The target is a VapC family toxin from a type II toxin-antitoxin system of Spirosomataceae.

Target sequence: MNLFFDTSTLVKYYLSEIGSDSVEKLIIEPTHQIWLSELVKTEFYSALFRRLRTRELTDTQVQSAIAGFEISIQQFHIQPINSLVLRETELFLKTQGKNYPIRTLDALHFCTFQLLADTDWAFVTADTPFANFVSQLGYEVINPMVF

Starting minibinder sequence: HYYDENLTVEELIEIAEELIAELEEEVARLKRELAREEGRGNEEGAAEVRREIRQAEKHISLLRNFIRGARKRAGDPDAVRERFRKILALIGLV

All structures and outcomes here are computed rather than measured, with each design judged at its predicted binding interface.

## Trial 1: Position 61

Q: Ser61, in the binder's helix 2, hydrogen-bonds to target Gln33 and rests against Trp35. What happens if we change serine 61 to methionine?

A: The variant underperforms the starting design in silico. It has no reliable predicted pose, perhaps because methionine is too long for the space beside Trp35.

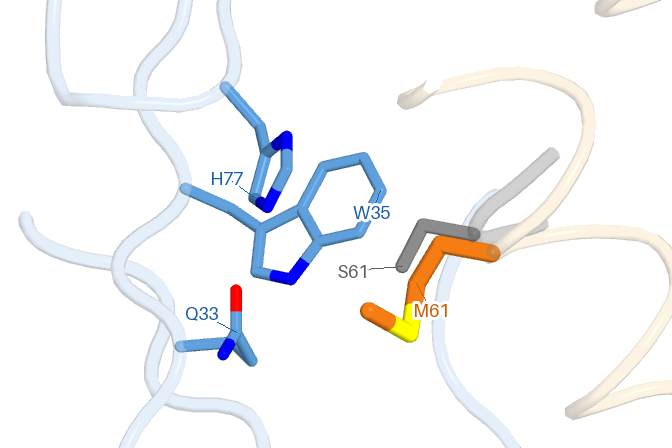
Serine 61 (gray) to methionine (orange), with target Gln33, Trp35 and His77 in blue. In every panel, a dashed line is a polar contact in that particular model; the description keeps to bonds found in a majority of the models.

## Trial 2: Position 83

Q: From helix 3, Arg83 hydrogen-bonds to the target backbone at Leu115, Leu116 and Ala117 and forms a salt bridge with Asp118. How does arginine 83 to valine fare?

A: It underperforms by a wide margin in silico, and its placement becomes uncertain. A short, nonpolar side chain can supply none of those bonds, which probably explains the loss.

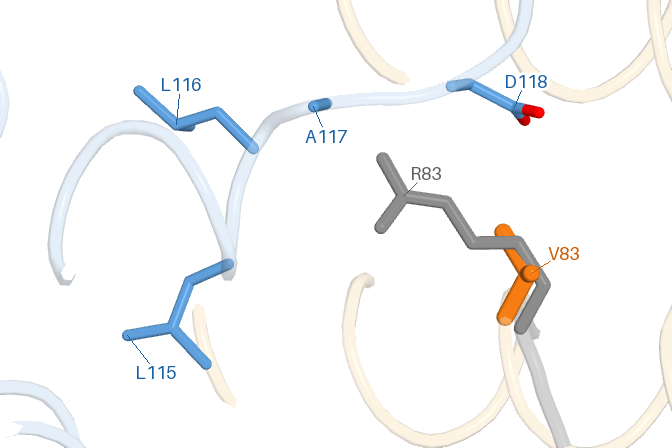
Arginine 83 to valine, overlaid on the earlier pose beside target Leu115, Leu116, Ala117 and Asp118.

## Trial 3: Position 73

Q: Arg73, in helix 2, also pairs with target Asp118. What should we expect from arginine 73 to valine?

A: In silico, this greatly underperforms the starting design. No dependable pose emerges, but the result suggests that Asp118 favors this positive partner even with Arg83 present.

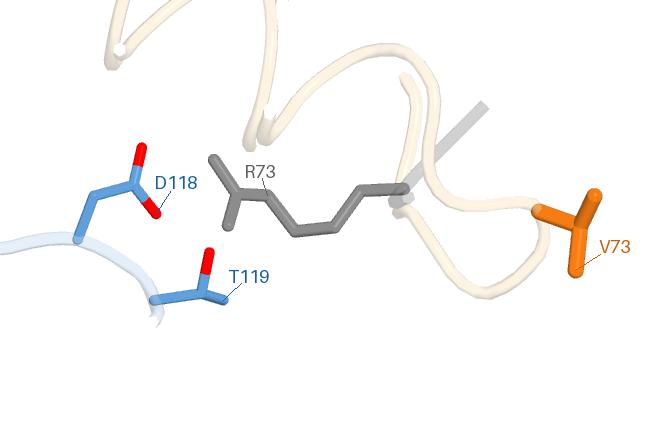
Arginine 73 to valine, overlaid on the earlier pose near target Asp118 and Thr119.

## Trial 4: Position 83

Q: Return to Arg83, with its bonds to the target backbone and Asp118. What about arginine 83 to methionine?

A: Methionine also underperforms heavily in silico, with no trustworthy pose. It has much of arginine's reach, so the missing ingredient is probably the charged, hydrogen-bonding tip.

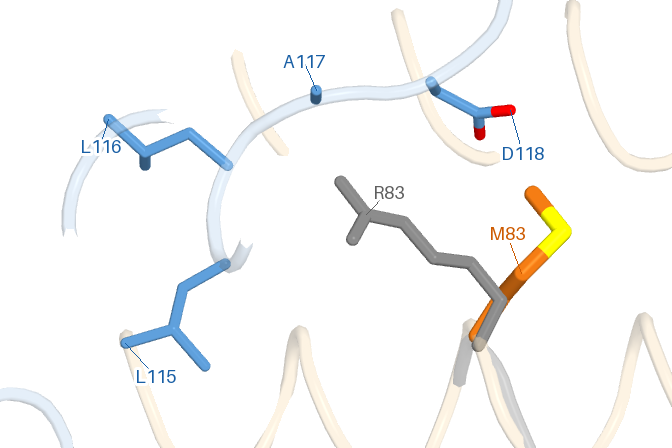
Arginine 83 to methionine, overlaid on the earlier pose beside target Leu115, Leu116, Ala117 and Asp118.

## Trial 5: Positions 61 and 86

Q: Ser61 touches target Gln33 and Trp35, while Lys86 in helix 3 has no consistent partner. What follows from serine 61 to alanine with lysine 86 to arginine?

A: The pair outperforms the starting design in silico and is carried forward. Ala61 keeps the Trp35 contact without the Gln33 bond, and Arg86 lies against target Leu115. The added packing may help, though neither substitution can be credited alone.

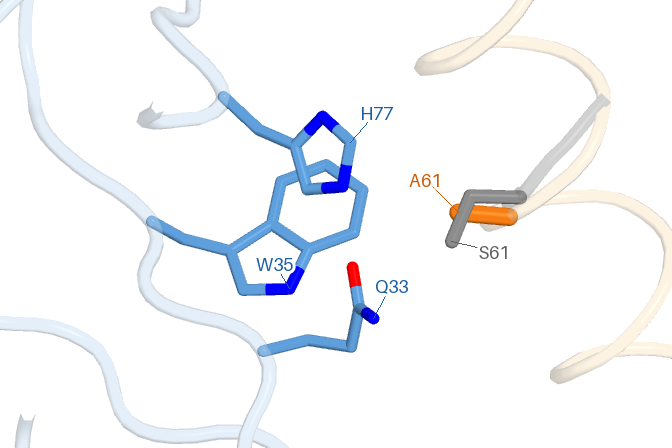
Serine 61 to alanine, with target Gln33, Trp35 and His77.

## Trial 6: Position 65

Q: Asn65, in helix 2, hydrogen-bonds to target Asn2. How does asparagine 65 to leucine compare with the best design so far?

A: It underperforms severely in silico, and the complex cannot be placed reliably. Leucine cannot make that hydrogen bond, which may matter in this particular design.

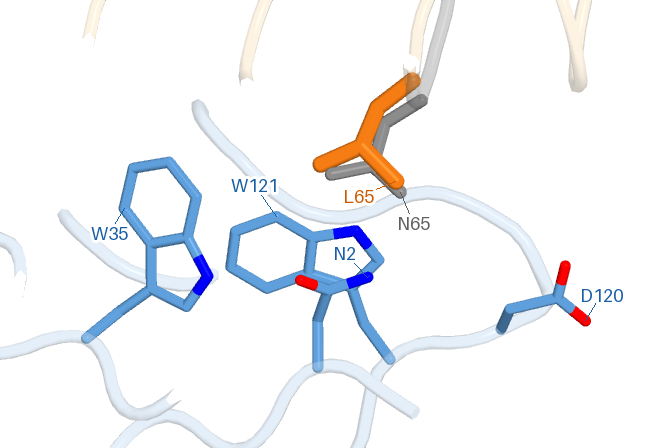
Asparagine 65 to leucine, with target Asn2, Trp35, Asp120 and Trp121.

## Trial 7: Position 61

Q: Ala61 sits against target Trp35. What does alanine 61 to histidine do?

A: The design underperforms sharply in silico and has no clear pose. With serine and alanine accommodated, but neither methionine nor histidine, space here appears tight.

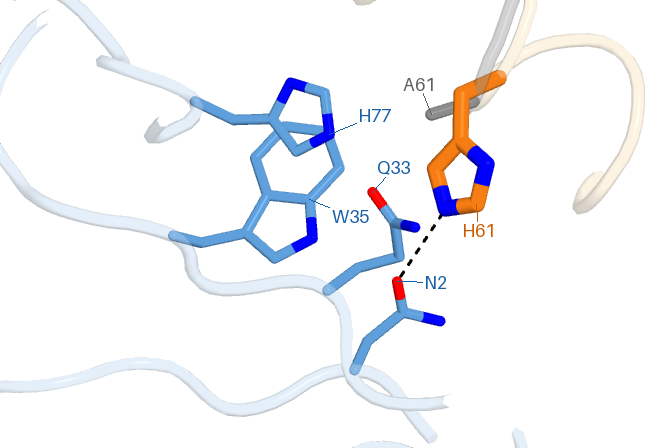
Alanine 61 to histidine, with target Asn2, Gln33, Trp35 and His77.

## Trial 8: Position 86

Q: Arg86 leans on target Leu115. Where does arginine 86 to alanine leave us?

A: With a variant that greatly underperforms in silico. Its pose is unresolved, but a methyl group probably cannot reach Leu115, and losing the charge may also count.

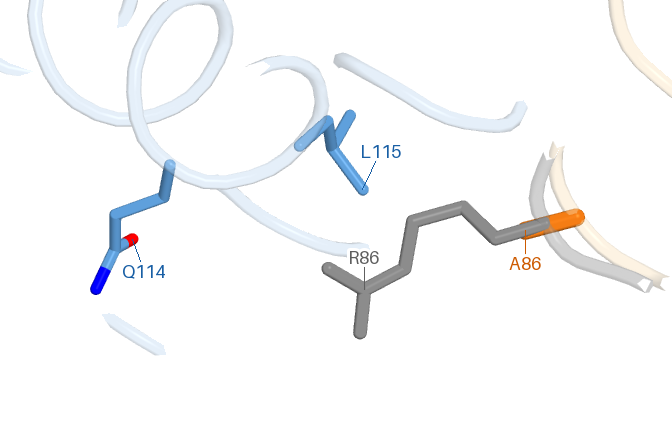
Arginine 86 to alanine, overlaid on the earlier pose near target Gln114 and Leu115.

## Trial 9: Position 57

Q: Glu57, in helix 2, only grazes target His77. What comes of glutamate 57 to glutamine?

A: It roughly matches the best design so far in silico and is not kept. Gln57 brushes His77 just as lightly, so the charge here seems to matter little.

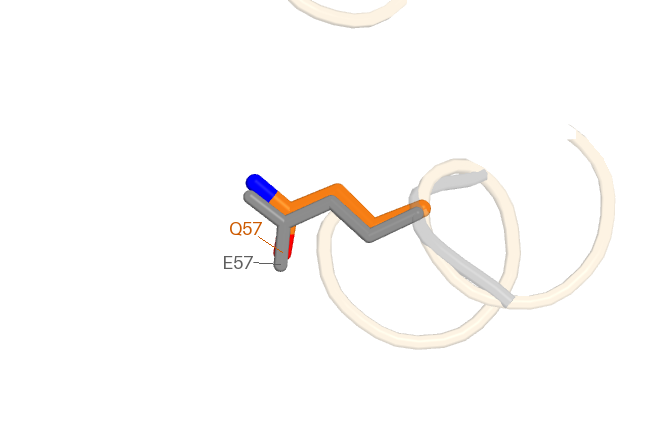
Glutamate 57 to glutamine, with no target residue close enough to draw.

## Trial 10: Positions 72 and 83

Q: Lys72, in helix 2, rests on target Thr119, and Arg83 holds the neighboring backbone and Asp118. What if we combine lysine 72 to histidine and arginine 83 to histidine?

A: Together they underperform by a large margin in silico, leaving no credible pose. The earlier Arg83 results make that position the likelier cause, but this trial cannot separate the two.

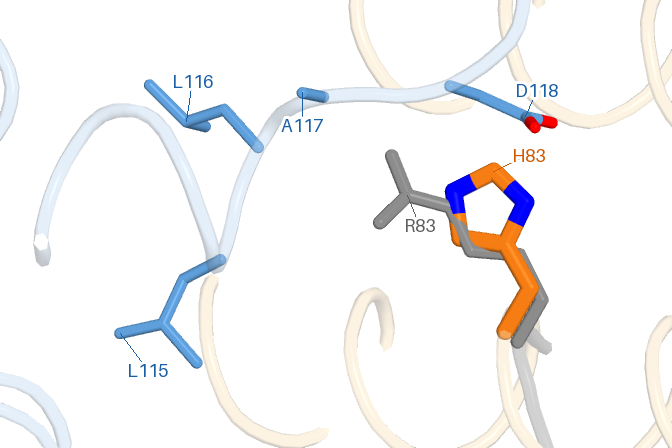
Arginine 83 to histidine, with target Leu115, Leu116, Ala117 and Asp118.

## Trial 11: Position 72

Q: Given that Lys72 contacts target Thr119, how does lysine 72 to serine fare?

A: It performs about equally in silico, and lysine stays. Ser72 hardly reaches Thr119, suggesting that this contact contributes little.

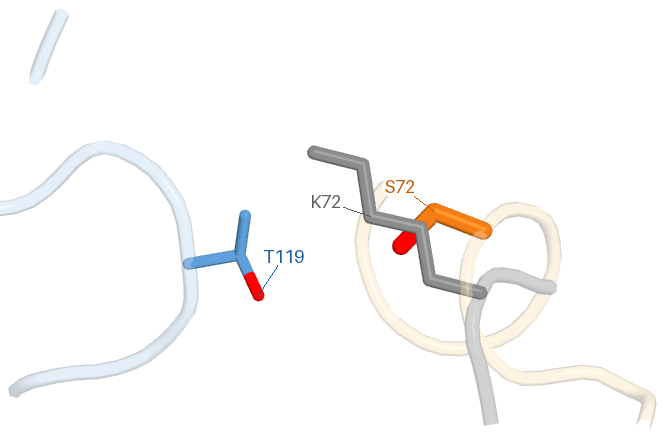
Lysine 72 to serine, beside target Thr119.

## Trial 12: Positions 54 and 65

Q: In helix 2, Arg54 lies against target Gln74, and Asn65 bonds to target Asn2. What results from arginine 54 to leucine plus asparagine 65 to leucine?

A: In silico the combination underperforms heavily, with its placement in doubt. Leu65 alone already causes a large loss in this design, so we learn little about Leu54.

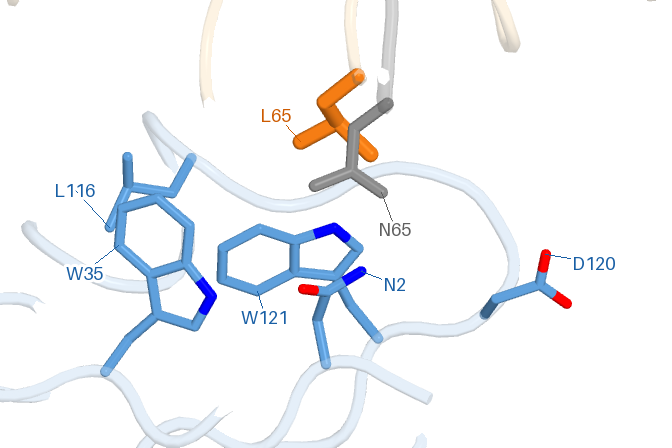
Asparagine 65 to leucine, with target Asn2, Trp35, Leu116, Asp120 and Trp121.

## Trial 13: Position 59

Q: His59, in helix 2, makes no lasting contact with the target. What is the effect of histidine 59 to asparagine?

A: This substitution outperforms the best design so far in silico and is kept. Asn59 has no steady partner either, so its own contacts do not explain the gain. Nearby, binder Gln55 takes over from Lys58 in bonding to the backbone of target Ile78 and also touches Pro80, while binder Ala61 now meets target His77. The helix may be settling a little differently.

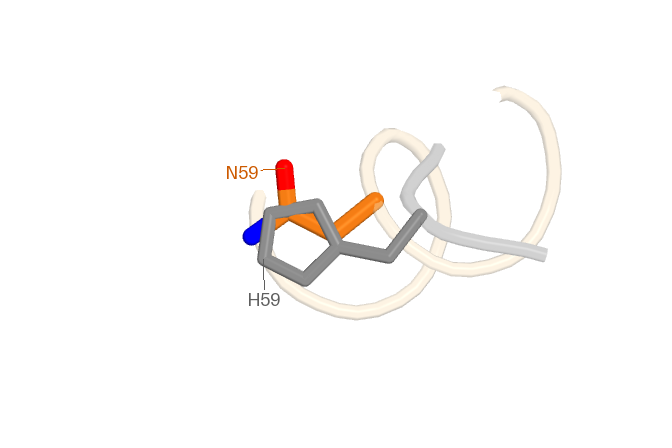
Histidine 59 to asparagine, with no target residue close enough to draw.

## Trial 14: Position 65

Q: In the design carrying Asn59, Asn65 only skims target Asn2, Trp35 and Trp121. How does asparagine 65 to leucine fare?

A: This time it outperforms in silico and is carried forward. Leu65 nestles against both tryptophans, whose rings suit a nonpolar neighbor. Plausibly, asparagine no longer has a hydrogen bond to give up, so the packing comes at little cost. A substitution's effect can reverse after one change elsewhere.

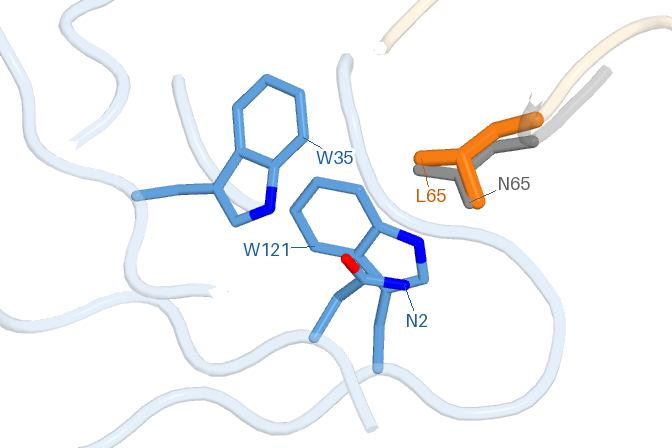
Asparagine 65 to leucine, with target Asn2, Trp35 and Trp121.

## Trial 15: Position 58

Q: Lys58, in helix 2, stretches along target Trp35 and His77 and hydrogen-bonds to Gln79. What about lysine 58 to asparagine?

A: It greatly underperforms in silico. Asn58 touches His77 and bonds to both it and the target's Ile78 backbone, but the Trp35 and Gln79 contacts disappear, as does binder Gln55's bond to Ile78. The shorter side chain seems to sacrifice reach while competing with its neighbor.

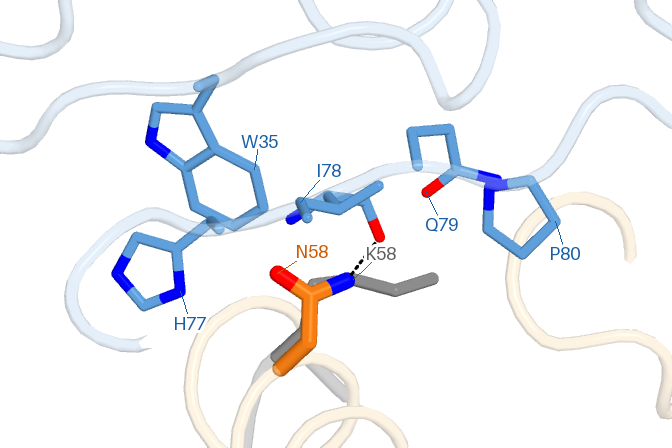
Lysine 58 to asparagine, with target Trp35, His77, Ile78, Gln79 and Pro80.

## Trial 16: Positions 51 and 54

Q: Arg51, in helix 2, has no regular partner, and Arg54 touches target Gln74 near the positively charged Lys41. What happens with arginine 51 to tyrosine and arginine 54 to glutamine?

A: The result outperforms the best design so far in silico, and both are kept. Tyr51 hydrogen-bonds to target Glu38, while Gln54 bonds to the target backbone at Ile73 and Phe76 and rests against Ile78. New bonds and reduced repulsion from Lys41 could both contribute, and each substitution's share is unknown.

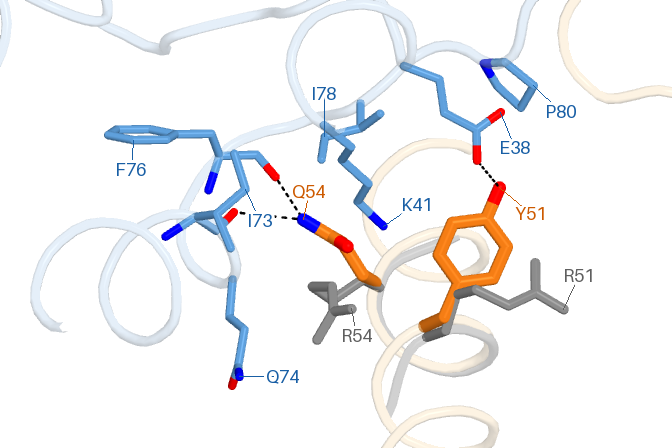
Arginine 51 to tyrosine and arginine 54 to glutamine, with target residues including Glu38, Lys41, Ile73, Phe76 and Ile78.

## Trial 17: Positions 86 and 90

Q: Arg86 touches target Leu115. Leu90, also in helix 3, sits among target Gln79, Leu84, Leu115 and Leu116, and its backbone bonds to Gln79. How do arginine 86 to valine and leucine 90 to tryptophan fare together?

A: They underperform severely in silico, yielding no reliable pose. Valine may be too short for Leu115, and tryptophan too bulky for the leucine cluster. Either or both could be responsible.

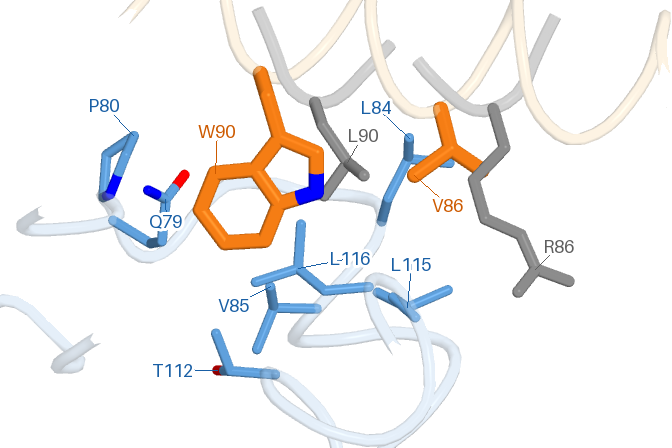
Arginine 86 to valine and leucine 90 to tryptophan, with target residues including Gln79, Leu84, Leu115 and Leu116.

## Trial 18: Position 90

Q: Leu90 contacts Gln79 and those three target leucines. What does leucine 90 to glutamine do?

A: In silico it underperforms by a wide margin, and its pose is uncertain. Glutamine is similar in size, so the likely problem is placing a polar amide against a hydrophobic patch.

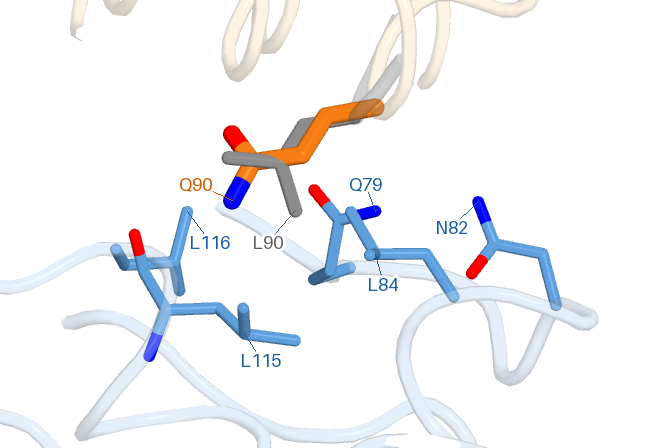
Leucine 90 to glutamine, overlaid on the earlier pose near target Gln79, Asn82, Leu84, Leu115 and Leu116.

## What the predictions favor

The overall best design comes from trial 16: HYYDENLTVEELIEIAEELIAELEEEVARLKRELAREEGRGNEEGAAEVRYEIQQAEKNIALLRLFIRGARKRAGDPDAVRERFRRILALIGLV

It far outperforms the starting design in silico, with a confidently predicted interface. It carries arginine 51 to tyrosine, arginine 54 to glutamine, histidine 59 to asparagine, serine 61 to alanine, asparagine 65 to leucine and lysine 86 to arginine.

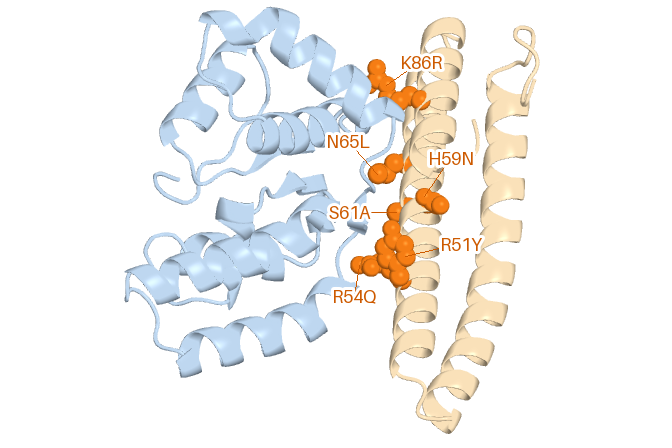
The final complex, with the target pale blue, the binder pale orange and side chains that differ from the start as orange spheres.

Along helix 2, the predictions favor neutral hydrogen-bonding side chains at 51, 54 and 55, facing target Glu38 and the backbone of Ile73, Phe76 and Ile78. Around target Trp35, they favor a long lysine at 58 and a small residue at 61, with Leu62, never varied, adding packing. Leucine at 65, which contacts target Trp121 in the final model, is favored only once Asn59 is present.

Near target Asp118, the preference is for arginines: Arg73 for the salt bridge, and Arg83 for the backbone of Leu115, Leu116 and Ala117, although its own salt bridge is absent from the final model. The target's leucine patch is best met by a long side chain such as arginine at 86 and a hydrophobic leucine at 90.

Binder positions 57 and 72 appear more tolerant. The changes to avoid, on these predictions, are bulk at 61, shortening at 58 or 86, a polar residue at 90, loss of Arg73 or Arg83, and possibly positive charge beside target Lys41.